Reading a Two-Helix Minibinder Against a Bacterial 4,5-Dioxygenase

Target, a bacterial 4,5-dioxygenase (possibly one domain of it): MQVVMVGPQSGVIVQRIKGYHAHVYYDAATMEQARELCEEAARLFPVTMGRMHQKPVGPHPDWSCQLAFGPEVVGVVLPWLALYRKGLVVFMHPETGDELADHRDHAIWMGAVRPLNLSVFGG
Starting binder, a 64-residue minibinder: SMSPAEKEELRAMIRRWRKLSLENVDLALAAAAGSKDPKKHRKEAKKEARKIRKSYKRMMKALQ

This is the structural model for those sequences.
Amino acid sequence: MQVVMVGPQSGVIVQRIKGYHAHVYYDAATMEQARELCEEAARLFPVTMGRMHQKPVGPHPDWSCQLAFGPEVVGVVLPWLALYRKGLVVFMHPETGDELADHRDHAIWMGAVRPLNLSVFGG
Amino acid sequence: SMSPAEKEELRAMIRRWRKLSLENVDLALAAAAGSKDPKKHRKEAKKEARKIRKSYKRMMKALQ
């Protein structure tokens, strides 16, 4: 359970978020830039780097690489991504157990908003 | 490919993150005393403190 002090409804531990995924988007021209970013993130932080996909997979409209990390480190990973993604688009979402809501309602977009294929979640 | 100055800035951010995160654990431990299941909440808070310290050590090692 993540120990969190949150806004006005807080006062006792409230934790729904088990972790985060950040998806770094790219194409053939920016794939090496994205690789460098993802590998550096995995080196600096306790972040698991996924495969560097060269086709859209799952809900993602672009090629992408998943970074997965625990909620305890989001406070350093998120600002680091904001500073160093440069022109790359990053789609970040929590893992709450509700995949549709995580991608639709709880999305965090850096750089641009891209159209997700939400039908993969049965929606 | 971070410069020495950028690395030091990241070290400072990580130190502050650890301090604030552990302060939040201390607040959770204090709040657990008044909860319906204080032993469970205390156990979870101590588990979080261990994750924070482990992550700190890992990140600082990567910045050596």

Every structure and every binding outcome here is computed by a model; none is measured.

The site on the target is a greasy surface with a few polar features. Target helices supply L44, G75, V76, P79, W80 and Y84, while loops supply G11, V12, I13, F45, P46 and V73. The acidic E72 sits beside this surface, and the backbone around A42, R43 and F45 offers hydrogen-bonding groups.

The binder lays two helices across it. In the starting model, helix 1 brings L10 to F45 and W80, M13 to V76 and P79, W17 to E72, V73 and V76, and A28 to I13. Helix 2 brings K51 to E72, M59 to F45, P46 and V76, R58 to the backbone of A42, R43 and F45, and A62 and L63 to L44. E44 and E48 lie near the target's first residues, M1 and Q2.

1. Q: Binder residue E48, on helix 2, rests against the target's Q2. What does E48M do to binding?
A: It is predicted to strengthen binding, and the replacement is carried forward. M48 now lies against the target's E72, though R58 loses its hydrogen bond to the backbone of R43. A likely reason is that a neutral, greasy side chain suits the neighborhood of acidic E72 better than a second negative charge does.

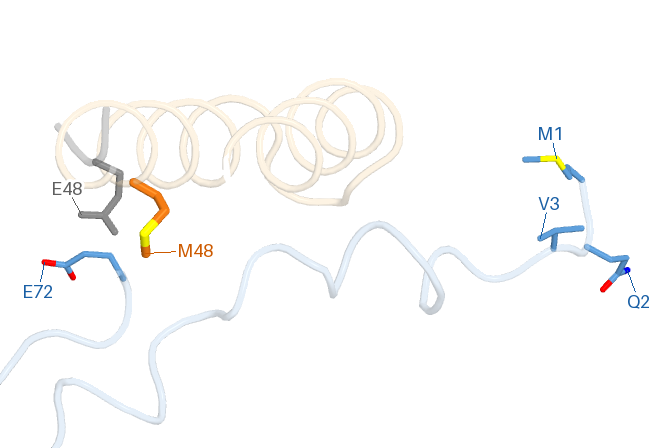
In this close-up of E48M, the old side chain is gray, the new one orange, and the target's residues, including Q2 and E72, blue. Here and below, any dashes link polar atoms that lie close in one sampled model; the description keeps to bonds found in a majority of the models.

2. Q: S55, on helix 2, makes only light contact with the target's P46, E72 and V73. Determine whether the S55A variant retains, exceeds, or falls short of the binding of the working design.
A: It is predicted to fall far short, so S55 stays. The model finds no placement it trusts for this variant, so there are no new contacts to read. So small a trim at a lightly used position doesn't explain so large a drop.

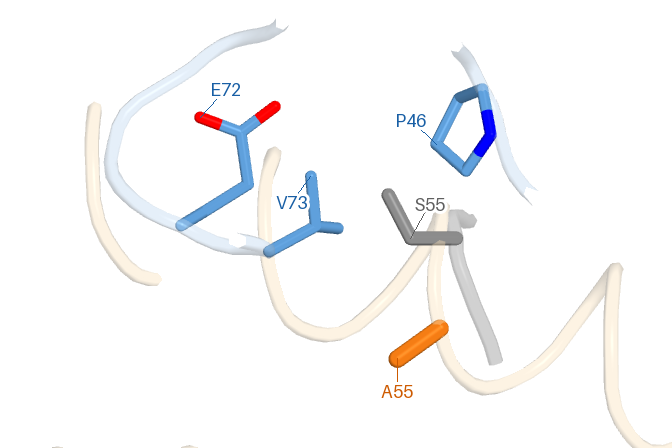
S55A, laid onto the earlier design's pose, near target residues P46, E72 and V73.

3. Q: L10 on helix 1 sits against the target's F45, and M59 on helix 2 covers F45, P46 and V76. With both made aromatic, does the L10F/M59Y variant still hold onto the target as well as before?
A: No, it is predicted to hold on much less well, and the working design is unchanged. The model is left without a dependable pose. Two bulkier, stiffer rings may be hard to fit into the same greasy patch, but the pair can't show which one matters more.

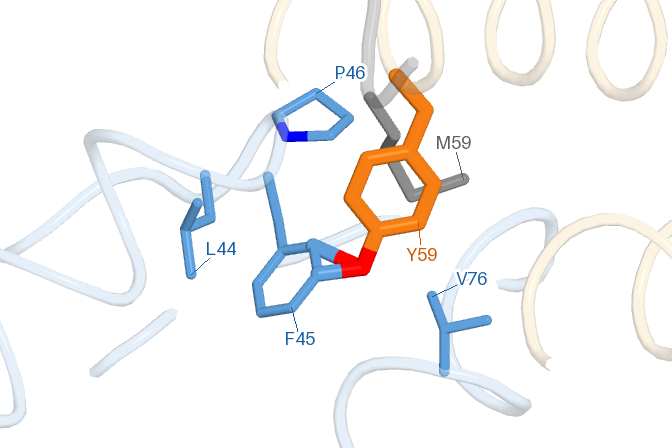
M59Y beside target residues L44, F45, P46 and V76.

4. Q: N24, on helix 1, brushes the target's G11. R58, on helix 2, hydrogen-bonds through its side chain to the backbone of A42 and F45 and lies against P46. Briefly: N24S/R58E and binding?
A: The prediction is that the pair impairs it, and neither replacement is kept. S24 has no lasting contact, E58 only grazes P46, and the binder shifts on the target. The loss of R58's hydrogen bonds is a plausible cause, though N24S changed at the same time.

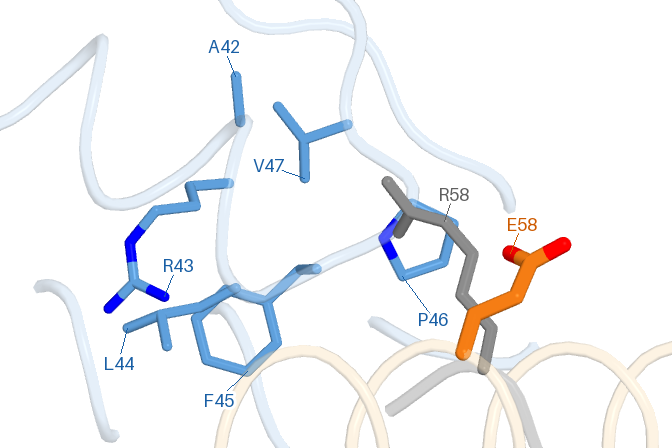
R58E near target residues A42, F45 and P46.

5. Q: R58 again holds the backbone of A42 and F45, while A62, near the end of helix 2, makes a backbone hydrogen bond to the target's R43 and rests on L44. Suppose R58N/A62N were present. Would this binder become a poorer binder of the target?
A: Yes, a poorer one by prediction, so both original residues remain. N62 keeps the backbone bond and adds a side-chain bond to the backbone of R43, yet N58 reaches nothing steadily and the pose moves. Asparagine is shorter than arginine and uncharged, which may be why the contacts at 58 vanish.

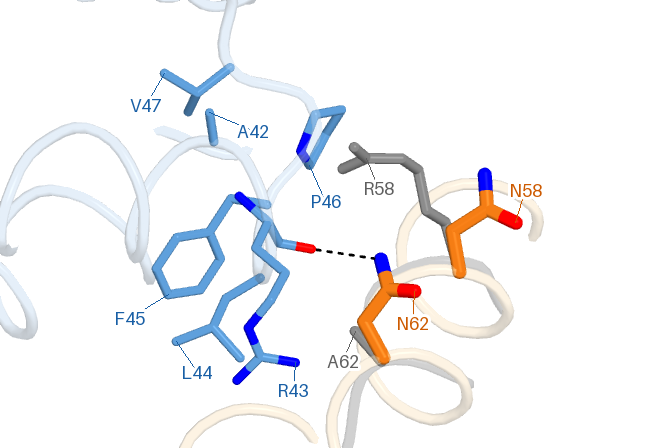
R58N and A62N near target residues A42, R43, L44 and F45.

6. Q: I14, on helix 1, lightly touches the target's V76, and K51, on helix 2, lies along E72. What does I14Y/K51D do to binding?
A: It is predicted to weaken binding severely, and the working design stands. Y14 gains F45, M2 gains L44, and S55 gains a hydrogen bond to E72, but M13 loses P79 and L63 loses L44. D51 now sets a negative charge beside the negative E72, a likely source of repulsion, although I14Y may contribute too.

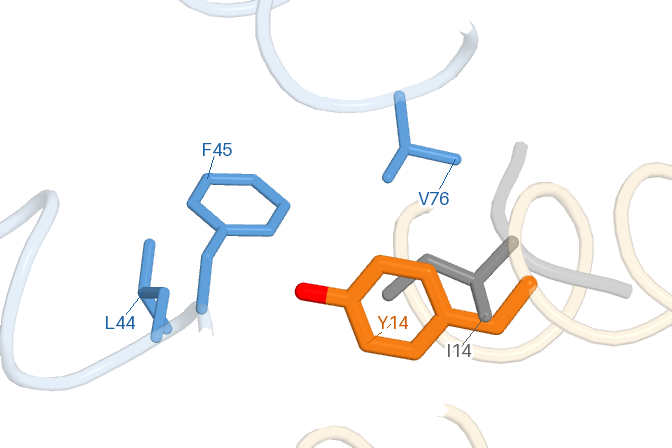
I14Y near target residues L44, F45 and V76.

7. Q: E6, near the start of helix 1, skims the target's Y84, and S55 lightly meets P46, E72 and V73. Determine whether the E6K/S55T variant retains, exceeds, or falls short of the binding of the working design.
A: It falls well short in the prediction, and neither replacement is adopted. The model can't place the variant reliably, so the contacts offer no explanation, and the pair doesn't reveal which change did the harm.

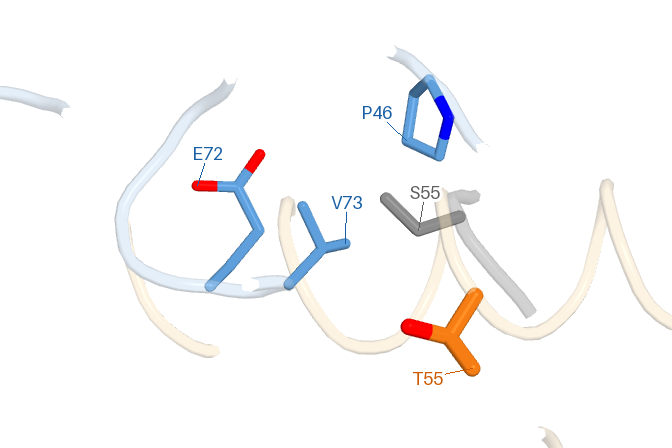
S55T, laid onto the earlier design's pose, near target residues P46, E72 and V73.

8. Q: N24 barely reaches the target's G11 from helix 1. With a slightly longer side chain carrying the same amide group, does the N24Q variant still hold onto the target as well as before?
A: Yes, just as well, according to the prediction; with no gain, N24 is kept. Q24 grazes M1 instead of G11. One slight contact replaces another and the polarity is unchanged, which fits the flat result.

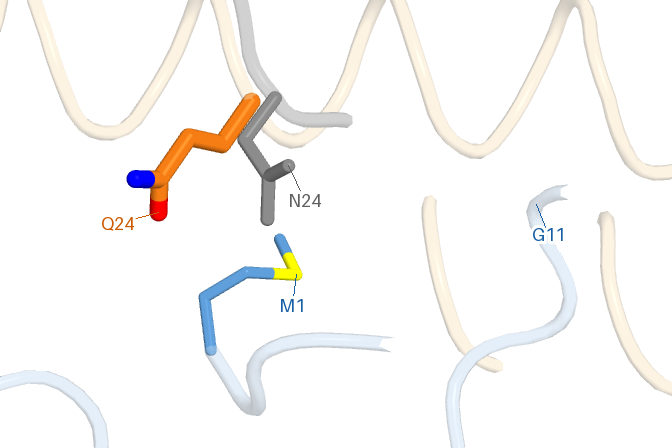
N24Q near target residues M1 and G11.

9. Q: On helix 2, K51 lies against the target's E72 and its neighbor I52 just touches the same residue. Briefly: K51N/I52N and binding?
A: The pair is predicted to impair it badly, and the working design keeps both originals. N51 still meets E72, but N52 has no steady contact, W17 loses V73, and M48 loses E72. Giving up the lysine's positive charge beside E72 probably costs something; the share due to I52N is unknown.

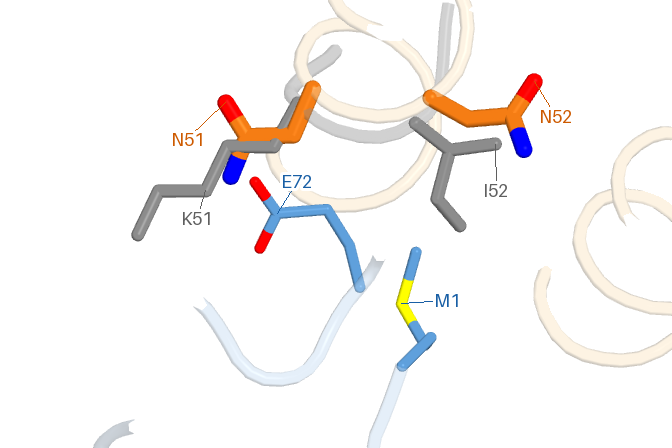
K51N and I52N near target residues M1 and E72.

10. Q: L20, on helix 1, and S35, in the loop between the helices, have no steady contact with the target. Suppose L20D/S35T were present. Would this binder become a poorer binder of the target?
A: No, a better one by prediction, and both replacements join the working design. Neither D20 nor T35 gains a steady target contact, so the interface doesn't explain the improvement, and the two can't be credited separately.

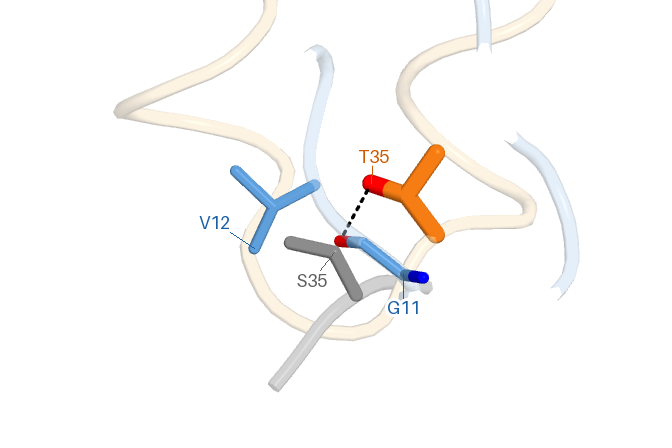
S35T, with target residues G11 and V12 drawn.

11. Q: L10 presses its greasy side chain against the target's L44 and W80. What does L10Q do to binding?
A: It is predicted to weaken binding, so leucine stays. Q10 forms a hydrogen bond to Y84, but the contacts with L44 and W80 are gone and the pose shifts. The likely reason is that a polar side chain is a poor match for this greasy part of the target, and one new hydrogen bond doesn't make up for it.

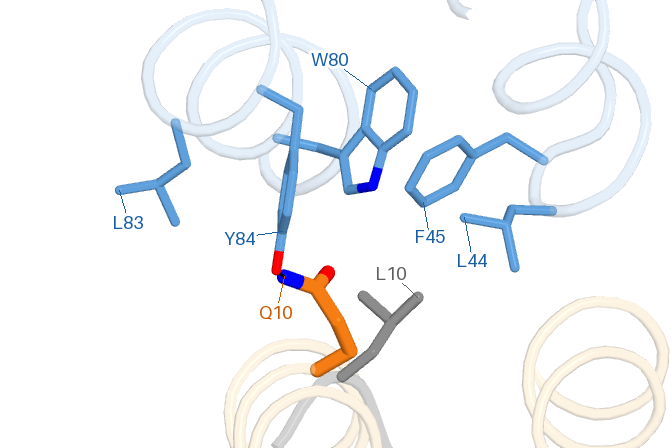
L10Q near target residues L44, W80 and Y84.

12. Q: In the working design E44, on helix 2, has no steady target contact, and S55 lightly meets P46, E72 and V73. Determine whether the E44V/S55A variant retains, exceeds, or falls short of the binding of the working design.
A: It exceeds it in the prediction, and both replacements are carried forward. V44 now rests on I13 and Q15, and A55 on P46. Greasy V44 beside I13 is a plausible help. S55A did badly alone in an earlier background, so its effect seems to depend on context, and the pair doesn't isolate either change.

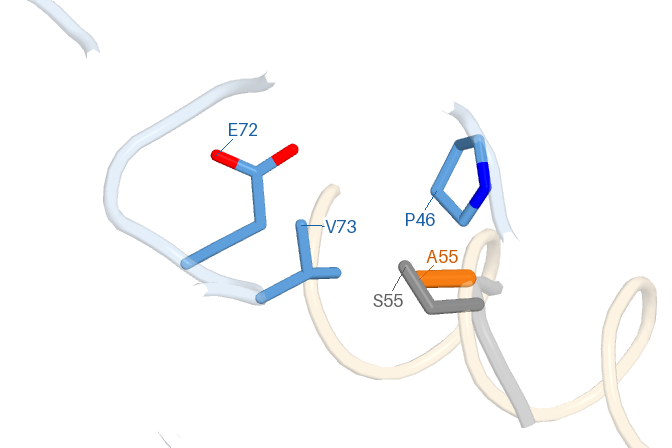
S55A near target residues P46, E72 and V73.

13. Q: E6 skims the target's Y84, while S21, also on helix 1, touches nothing steadily. Does the E6K/S21D variant still hold onto the target as well as before?
A: No, it is predicted to hold on far less well, and E6 and S21 remain. Again the model offers no trustworthy pose. E6K has now appeared in two poor pairs, which casts suspicion on it without proving it responsible.

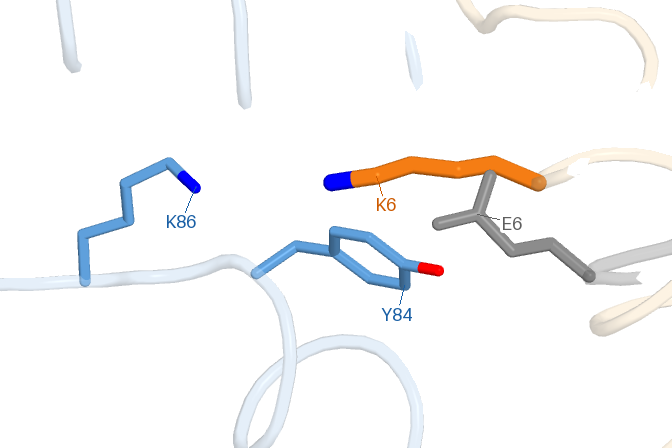
E6K near target residues Y84 and K86.

14. Q: K51 lies along the target's E72. Briefly: K51Q and binding?
A: It is predicted to impair it, and lysine is retained. Q51 still rests on E72, while M13 loses its contact with W80. With nothing else replaced, the loss points to lysine's positive charge, which glutamine lacks, as a favorable partner for E72.

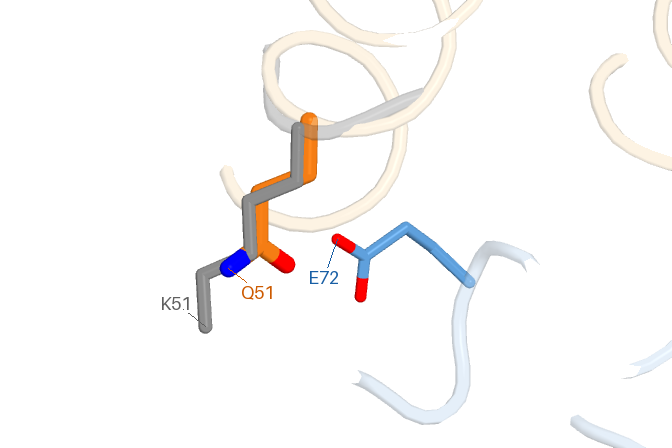
K51Q beside target residue E72.

15. Q: M2, in the loop before helix 1, lightly touches the target's E40 and L44, and A28 fits against G11 and I13. Suppose M2A/A28L were present. Would this binder become a poorer binder of the target?
A: Yes, a poorer one by prediction, and neither replacement is kept. A2 has no steady contact, L28 only grazes V4, and the pose shifts. N24 gains M1 and M59 gains V73, but L10 loses both L44 and W80. Leucine may be too large for the space alanine fills, though M2A could share the blame.

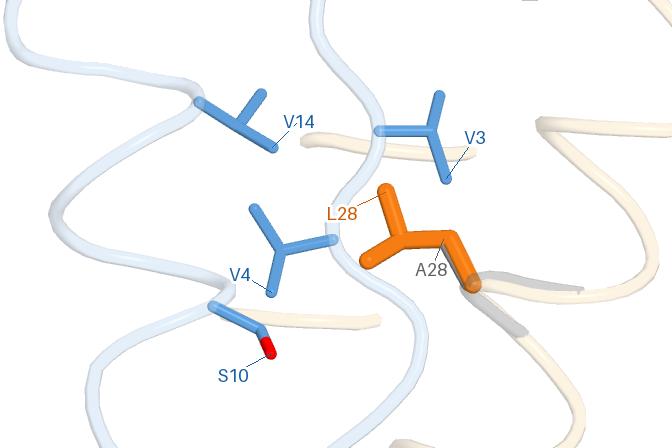
A28L, with the old binder laid onto the new pose, near target residues V3, V4, S10 and V14.

16. Q: L27, on helix 1, lightly touches the target's S10 and G11, and M59 covers F45 and V76. What does L27R/M59Y do to binding?
A: It is predicted to weaken binding greatly, and the working design keeps L27 and M59. No reliable pose emerges. A bulky aromatic ring may suit the space at 59 poorly, but L27R also adds charge and size, so the cause stays open.

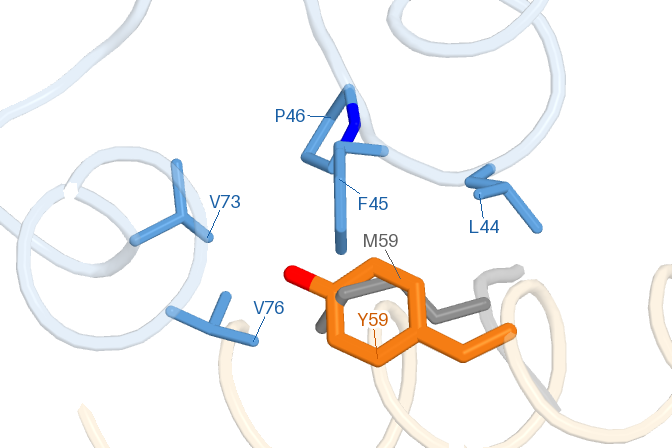
M59Y near target residues F45, P46, V73 and V76.

The best design overall is the one from the E44V/S55A round, which carries E48M, L20D, S35T, E44V and S55A and is predicted to bind far better than the start: SMSPAEKEELRAMIRRWRKDSLENVDLALAAAAGTKDPKKHRKVAKKMARKIRKAYKRMMKALQ

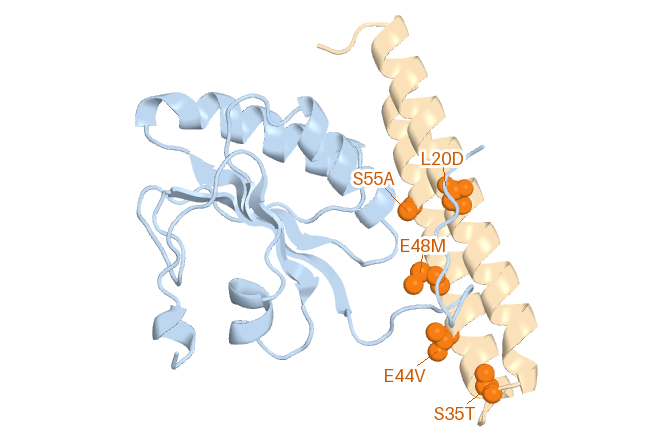
The whole final complex, with the target pale blue, the binder pale orange, and the side chains that differ from the start shown as orange spheres.

What this target wants from a binder, as far as the predictions go, is a greasy core with well-placed polar contacts around it. L10, M13, W17 and M59 cover the patch formed by L44, F45, V73, V76, P79 and W80. The predictions favor leucine at 10, where a polar replacement alone does worse. They also favor methionine at 59, though tyrosine there was tried only alongside other changes.

Beside E72, the side chain at 51 should be positive: glutamine alone is worse, and asparagine and aspartate fare badly in pairs. At 48, neutral methionine is favored over glutamate. At 58, a long, positive arginine reaching the backbone of A42 and F45 looks valuable, since both pairs that remove it do worse.

Near G11 and I13, small A28 seems to fit and greasy V44 may help, but each was tested only with a partner. N24 tolerates glutamine, though the final model has it hydrogen-bonding to the backbone of G11 and V12. Position 55 depends on its surroundings, and the gain from L20D/S35T has no explanation in the contacts.

The things to avoid are negative charge near E72, polar groups in the greasy patch, and added bulk where the fit is already close.